# Fitting a nanobody to a nuclear transport factor 2 family protein

The binder covers a surface of helices and loops on its target, a nuclear transport factor 2 family protein from Kineosporia. A helical stretch rich in glycine and alanine runs through this patch, with charged residues at one end and aromatic and aliphatic side chains nearby.

Target sequence: MSTALPTVIVQWLDRINHRDAQGAGECFAEDAVFHYAMPHPPVRGRDGIRGMFAGQAATYVKISWEVTAFAVDGPRVWMERVDRFFTAQGREIAIECAGVAEVHDGLITEVRDYVDLSTWEQRSKS

Starting nanobody: DVQLVESGGGLVQPGGSLRLSCAASESSYNMVNAAWYRQGPGEQRELVAVILIYGSTKYADSVKGRFTISRDNAKNMVYLLMSNLRPEDTAVYYCNRFPEKPWGQGTQVTVSS

Co-folded model of the target and the binder:
Amino acid sequence: MSTALPTVIVQWLDRINHRDAQGAGECFAEDAVFHYAMPHPPVRGRDGIRGMFAGQAATYVKISWEVTAFAVDGPRVWMERVDRFFTAQGREIAIECAGVAEVHDGLITEVRDYVDLSTWEQRSKS
Amino acid sequence: DVQLVESGGGLVQPGGSLRLSCAASESSYNMVNAAWYRQGPGEQRELVAVILIYGSTKYADSVKGRFTISRDNAKNMVYLLMSNLRPEDTAVYYCNRFPEKPWGQGTQVTVSS
Repeated sequence: MSTALPTVIVQWLDRINHRDAQGAGECFAEDAVFHYAMPHPPVRGRDGIRGMFAGQAATYVKISWEVTAFAVDGPRVWMERVDRFFTAQGREIAIECAGVAEVHDGLITEVRDYVDLSTWEQRSKS
Repeated sequence: DVQLVESGGGLVQPGGSLRLSCAASESSYNMVNAAWYRQGPGEQRELVAVILIYGSTKYADSVKGRFTISRDNAKNMVYLLMSNLRPEDTAVYYCNRFPEKPWGQGTQVTVSS
């Protein structure tokens, strides 16, 4: 079991935290699948995944996703995160999640995030 | 190649309601985060409503409490329910994945007595 996050995962999270949607999307395989909140229908394909991150970047003035624990098992990267989003009014919205990313050939091929979406919706109301 | 099709506009009396619909011609164009824009006569295009894939919504001050953006992710459809319409809401309405510029023909909403 690896003691470090794969390079592409570090790059992805760094791009997210710099609100670089194009760069974040490039971390994904062309046909990657992103489950933003299991079991909801996923976002399929790099273009859609980039689009999802672009909407976040356009909505929030700062984004800070923090990995709080992780384990790597072959191609699977298990993470707990706190994903923090900041509004133009200075309000922080944070949500706890857990998930797995699958990495093949230096690209992310799938992400499955588990999050309490009702809690997110309550916290994100202005 | 991918076309955005706005529909559901029309002529309506003040106080009336309309529901606009937005679809992409290709299922491969995922709307993910979506927005409605409008452009009135002689005006610049204005952002009206946003819905993020996680469900959060935002509205222009001029439409808060009267308009509701919603989506059906399984159908890749986005909607704008407009209530208590006013003459000032007269515009061509456009949709796209947010924050991308719309390129559809739009759907005309005319609010007139």

All structures and outcomes are computed, not measured, with each effect judged by comparing predicted interfaces. Residues are numbered sequentially along each chain, not by an antibody scheme. Each variant makes one replacement in the binder, starting from the best design so far, and is compared with that design.

## 1. S28→T

What does an extra methyl group in CDR1, S28→T, do?

Prediction: The ranking is about the same, and S28 stays. Neither serine nor threonine keeps a steady contact with the target here.

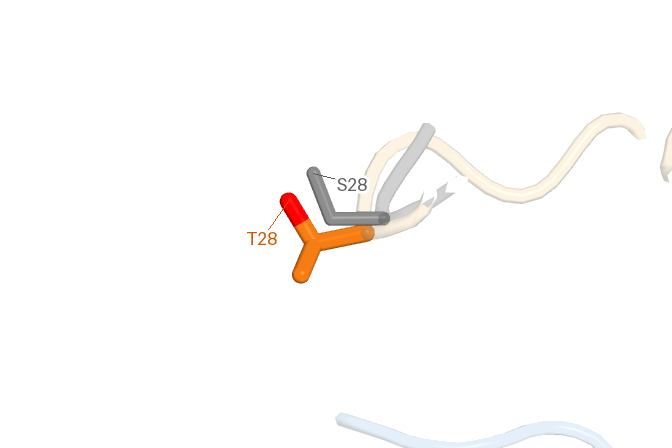
S28→T, with the old side chain gray and the new one orange; target residues, blue in close-ups, are too distant to appear. The close-ups each come from a single predicted structure, whose polar contacts are dashed; the description keeps to bonds found in a majority of the models.

## 2. S56→T

How does the same replacement fare in CDR2, as S56→T?

Prediction: It ranks better, and T56 is carried forward. Serine hydrogen-bonds to target S124, whereas threonine bonds to target W120. Binder N30 and Y54 gain packing on target V43 and V115 respectively, while binder V32 leaves target G51 and M52. The added methyl may orient the hydroxyl and help seat the loop.

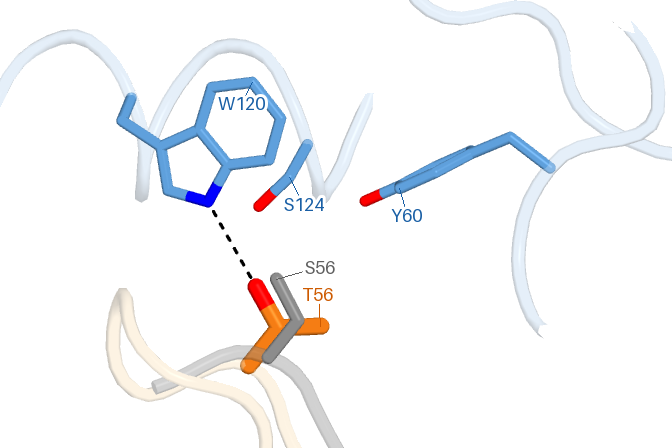
S56→T beside target Y60, W120 and S124.

## 3. F98→A

What follows when F98→A removes a ring from CDR3?

Prediction: A large loss. Phenylalanine rests against target A58, while alanine only grazes target G51 and G55. Such small helix residues probably need the binder to supply the bulk.

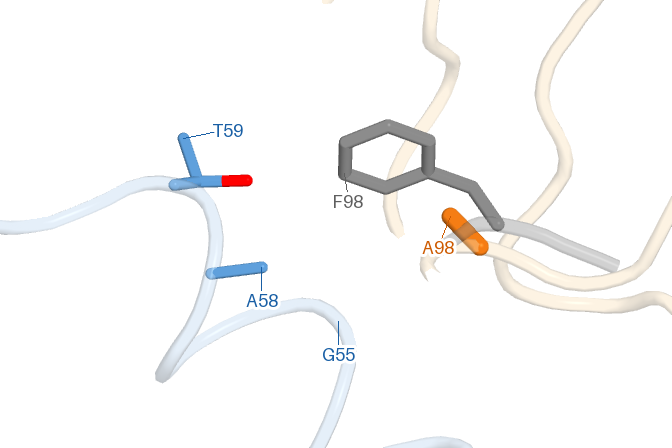
F98→A with target G55, A58 and T59.

## 4. F98→T

And with a branched, polar side chain there, F98→T?

Prediction: This also ranks far worse. The variant cannot be placed confidently on the target, so its contacts are unknown. Both results fit a need for the ring against target A58.

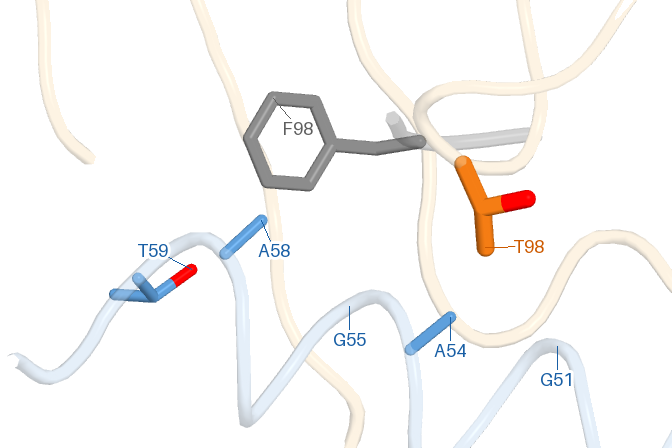
F98→T near target A54, G55 and A58.

## 5. T56→I

What happens when T56→I keeps the branching but drops the hydroxyl?

Prediction: The design ranks far worse. Isoleucine touches target W120 but cannot hydrogen-bond to it. The bond from binder framework residue N73 to target Y36 also disappears, as does the packing gained with T56. Nonpolar contact seems a poor substitute for the hydroxyl.

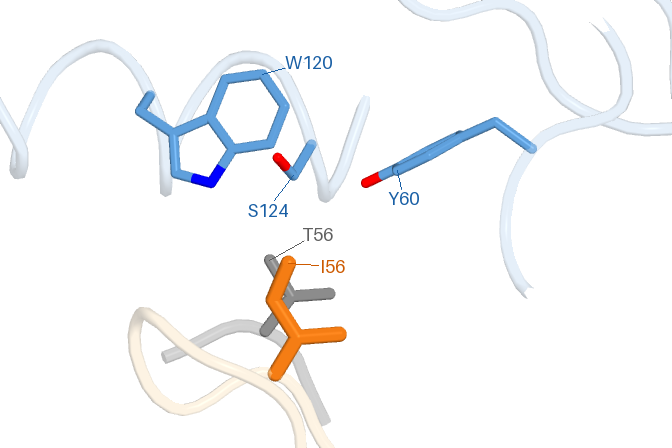
T56→I beside target Y60, W120 and S124.

## 6. Y54→P

How does CDR2 respond to Y54→P?

Prediction: It ranks worse. Tyrosine lies against target Y36, V115, L117 and W120, a largely hydrophobic cluster. Proline reaches only Y36 and L117, suggesting that it is too short to cover the patch.

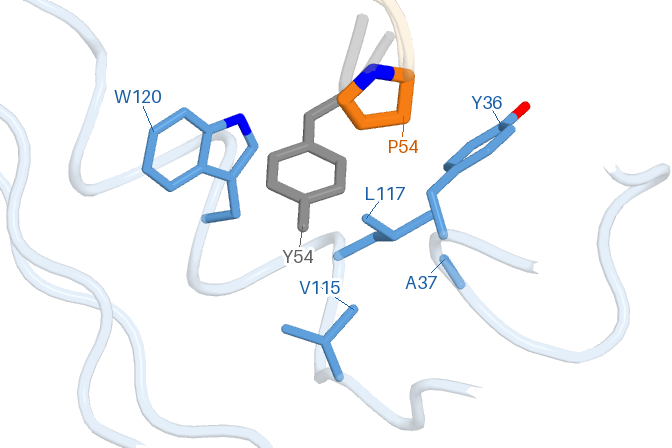
Y54→P with target Y36, V115, L117 and W120.

## 7. V32→W

What does added bulk in CDR1, V32→W, bring?

Prediction: A large loss. Valine contacts target Y36 and V43, and tryptophan extends this to P41 and P42. However, binder N30 shifts from target V43 to G48, and binder Y54 loses target V115. The big ring may disturb its neighbours' fit.

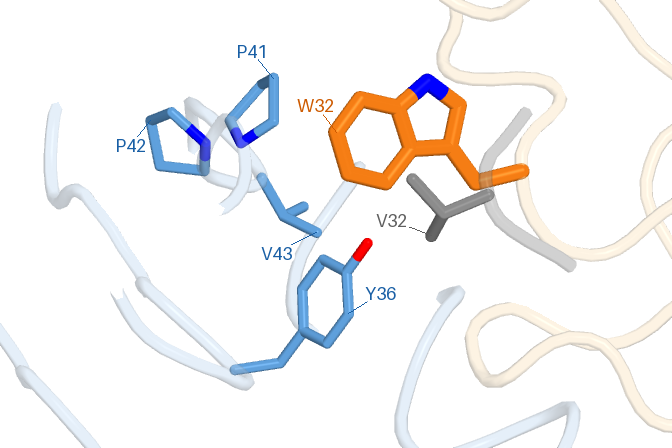
V32→W against target Y36, P41, P42 and V43.

## 8. P99→I

How does P99→I, in CDR3, compare?

Prediction: It ranks far worse. Proline sits against target A54 and A58, which isoleucine merely brushes, and binder V32 loses contact with target V43. Proline's compact ring probably fits this shallow surface more closely.

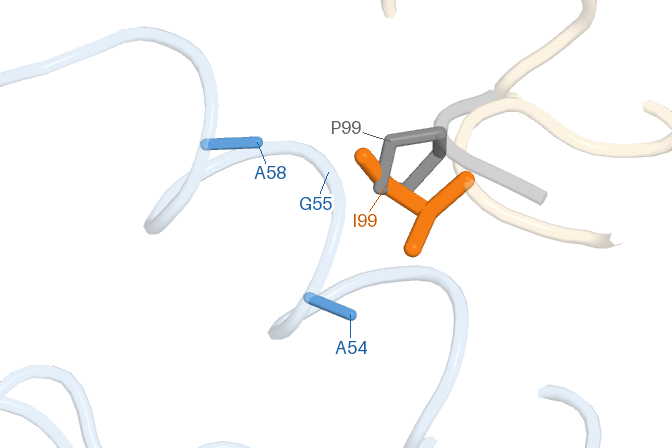
P99→I facing target A54, G55 and A58.

## 9. P99→G

What if P99→G removes that side chain altogether?

Prediction: The loss is again large, and no reliable bound arrangement emerges. Glycine has nothing to lay against target A54 and A58. Like isoleucine, it also lacks proline's backbone restraint, which may hold CDR3 in shape.

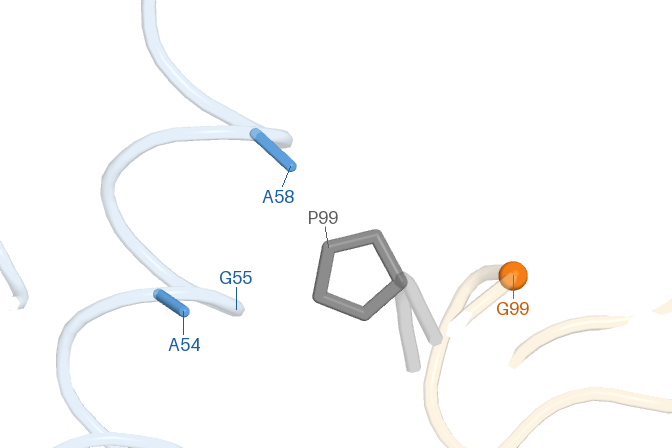
P99→G, laid onto the earlier design's pose, with target A54, G55 and A58.

## 10. T56→P

What comes of putting proline into CDR2 with T56→P?

Prediction: The variant ranks worse. The hydrogen bond to target W120 is gone, and proline only skims target Y60 and S124. As with isoleucine, binder N30, Y54 and N73 lose contacts, so the effect appears to spread beyond this position.

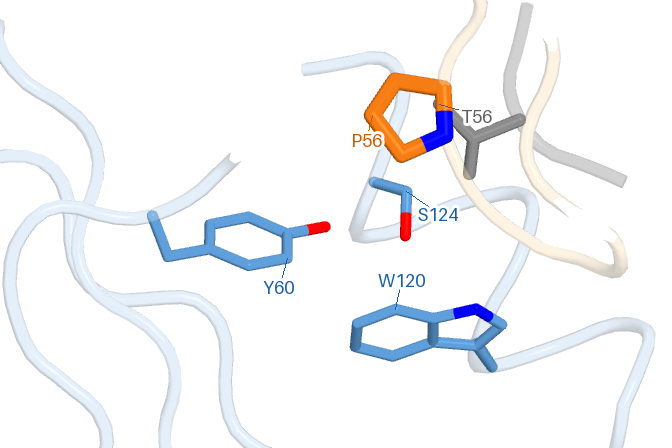
T56→P near target Y60, W120 and S124.

## 11. Y54→H

Where does a smaller, more polar aromatic ring, Y54→H, rank?

Prediction: Worse than tyrosine. Histidine keeps target Y36 and L117 but misses V115 and W120, just as proline does. Binder T56 and N73 also lose their hydrogen bonds to the target. Tyrosine's reach seems to matter beyond aromaticity alone.

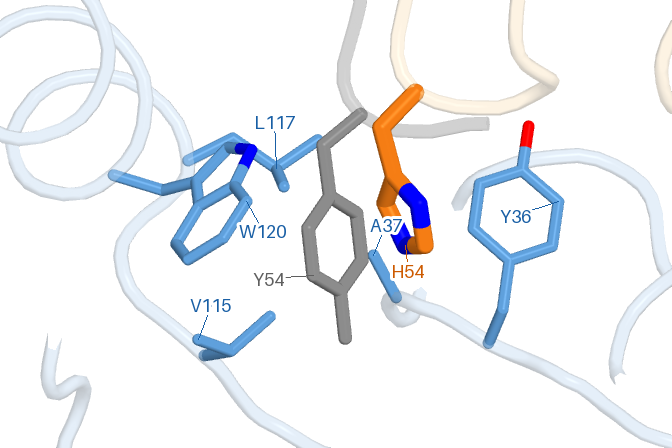
Y54→H with target Y36, V115, L117 and W120.

## 12. T56→F

What is the effect of introducing an aromatic ring with T56→F?

Prediction: A loss. Phenylalanine trades the hydrogen bond to target W120 for packing on target T59. Binder L52 picks up target G55 and Y60, while binder Y54 loses target V115. The new packing apparently does not compensate.

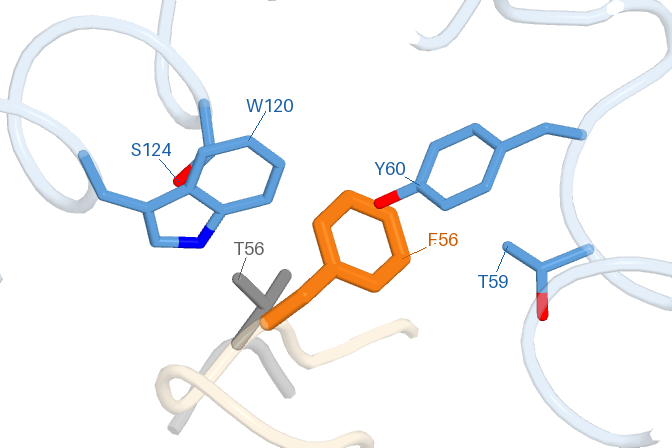
T56→F beside target T59, Y60, W120 and S124.

## 13. R97→M

What happens when R97→M removes a positive charge from CDR3?

Prediction: The ranking is far worse. Arginine forms a salt bridge with target D47, though it also lies near the like charge of target R50. The attraction probably outweighs that repulsion, but the methionine variant's placement is too uncertain to reveal its contacts.

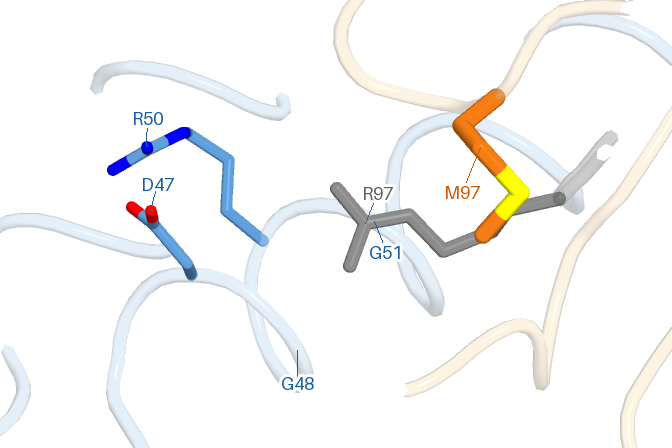
R97→M with target D47, G48, R50 and G51.

## 14. K58→I

And when K58→I removes a positive charge from CDR2?

Prediction: It ranks worse. Both lysine and isoleucine make only glancing contact with target T59, so the contacts do not explain this result.

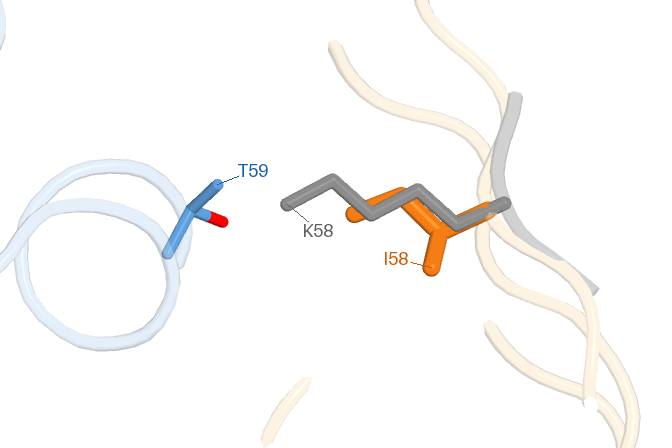
K58→I near target T59.

## 15. T56→Y

How does T56→Y, offering both a ring and a hydroxyl, fare?

Prediction: It comes out as a loss. Tyrosine lies against target T59, Y60 and S124 without making threonine's bond to target W120. Binder L52 and Y54 change contacts as they do with phenylalanine. A hydroxyl so far from the backbone seems unable to do the same job.

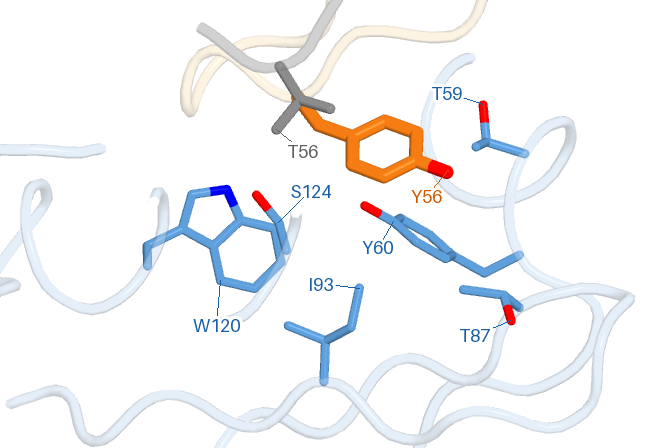
T56→Y among target T59, Y60, W120 and S124.

## 16. N30→R

What does a long, charged side chain in CDR1, N30→R, do?

Prediction: It ranks far worse. Asparagine rests on target V43, whereas arginine gives that up and scarcely reaches target R44. Binder V32 gains target M52, and binder Y54 loses target V115. Positive charge may be unwelcome so near the target's arginine.

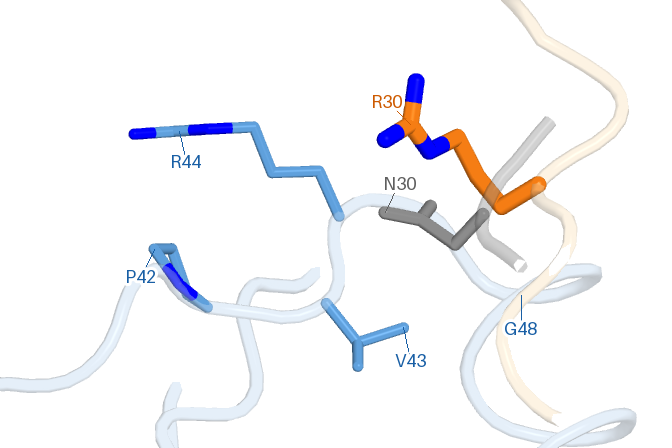
N30→R with target P42, V43, R44 and G48.

## 17. N30→M

What about a long, uncharged one, N30→M?

Prediction: A gain, and M30 joins T56 in the best design so far. Methionine keeps the contact with target V43 and adds target R44. Binder V32 regains target G51 and M52, and binder N33 bonds to the backbone of target G51. A flexible, nonpolar chain plausibly suits the valine without repelling the arginine. Binder Y54 loses target V115 here too, so that contact alone does not decide the ranking.

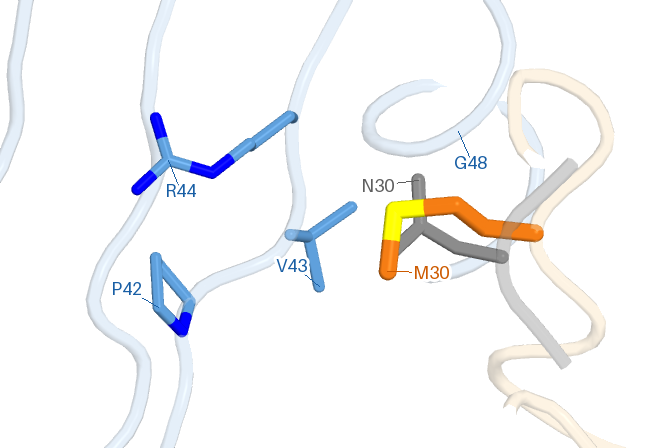
N30→M with target P42, V43, R44 and G48.

## 18. I53→Y

How does exchanging an aliphatic side chain for an aromatic one in CDR2, I53→Y, turn out?

Prediction: It ranks better, and Y53 is kept. Tyrosine preserves isoleucine's packing on target Y36 and M52, and it both touches and hydrogen-bonds to target Q56. Elsewhere, binder Y54 recovers target V115, binder F98 gains target G55, binder M30 moves from target R44 to G48, and binder V32 leaves target G51. A ring with a polar tip seems to match this mixed surface.

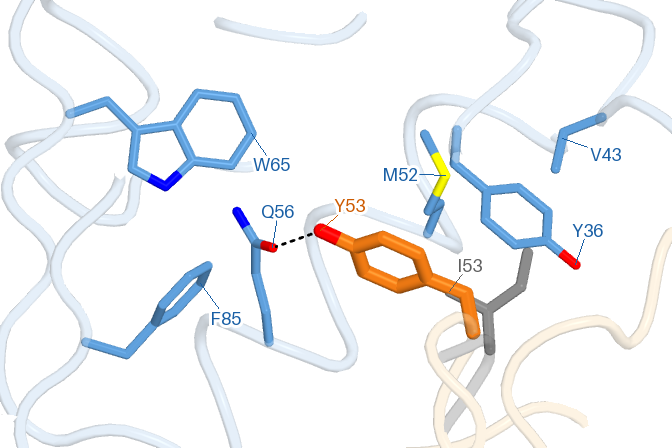
I53→Y among target Y36, M52, Q56, W65 and F85.

## 19. L52→K

What results when L52→K adds a charge to CDR2?

Prediction: A large loss. Leucine packs against target T59, while lysine hydrogen-bonds to it. Meanwhile, binder N33 loses its bonds to the backbone of target G51 and M52, and binder V32 takes over target G48 from binder M30. The new bond probably cannot repay the lost packing and backbone bonds.

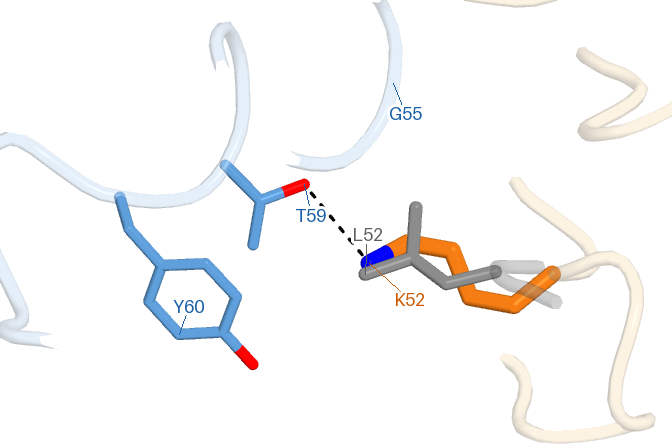
L52→K beside target G55, T59 and Y60.

## What this target wants from a binder

The best design overall combines S56→T, N30→M and I53→Y. It ranks far better than the start, and its interface is predicted with confidence.

Final nanobody: DVQLVESGGGLVQPGGSLRLSCAASESSYMMVNAAWYRQGPGEQRELVAVILYYGTTKYADSVKGRFTISRDNAKNMVYLLMSNLRPEDTAVYYCNRFPEKPWGQGTQVTVSS

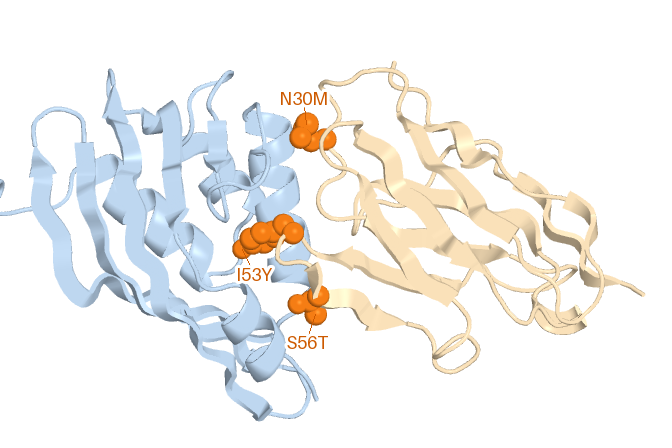
The whole final complex, with the target pale blue, the binder pale orange and the side chains from S56→T, N30→M and I53→Y as orange spheres.

Along the target's glycine- and alanine-rich helix, the predictions favor the rings of binder F98 and P99, with binder R97 pairing with target D47. Binder E100 forms a salt bridge with target R50, binder N33 bonds to the helix backbone, and binder N73 bonds to target Y36, though no variant tests these positions.

In the binder's CDR2, they favor nonpolar leucine at 52, tyrosine at 53 to reach target Q56, tyrosine at 54 to span the hydrophobic cluster, and threonine at 56 to hydrogen-bond to target W120. In CDR1, they favor flexible, uncharged methionine at 30 and compact valine at 32, both against target V43.

They argue against positive charge at binder positions 30 and 52, great bulk at 32, smaller side chains at 54 and 98, and nonpolar or aromatic ones at 56. Giving up the binder's P99, R97 or K58 also brings a predicted loss in each variant tried.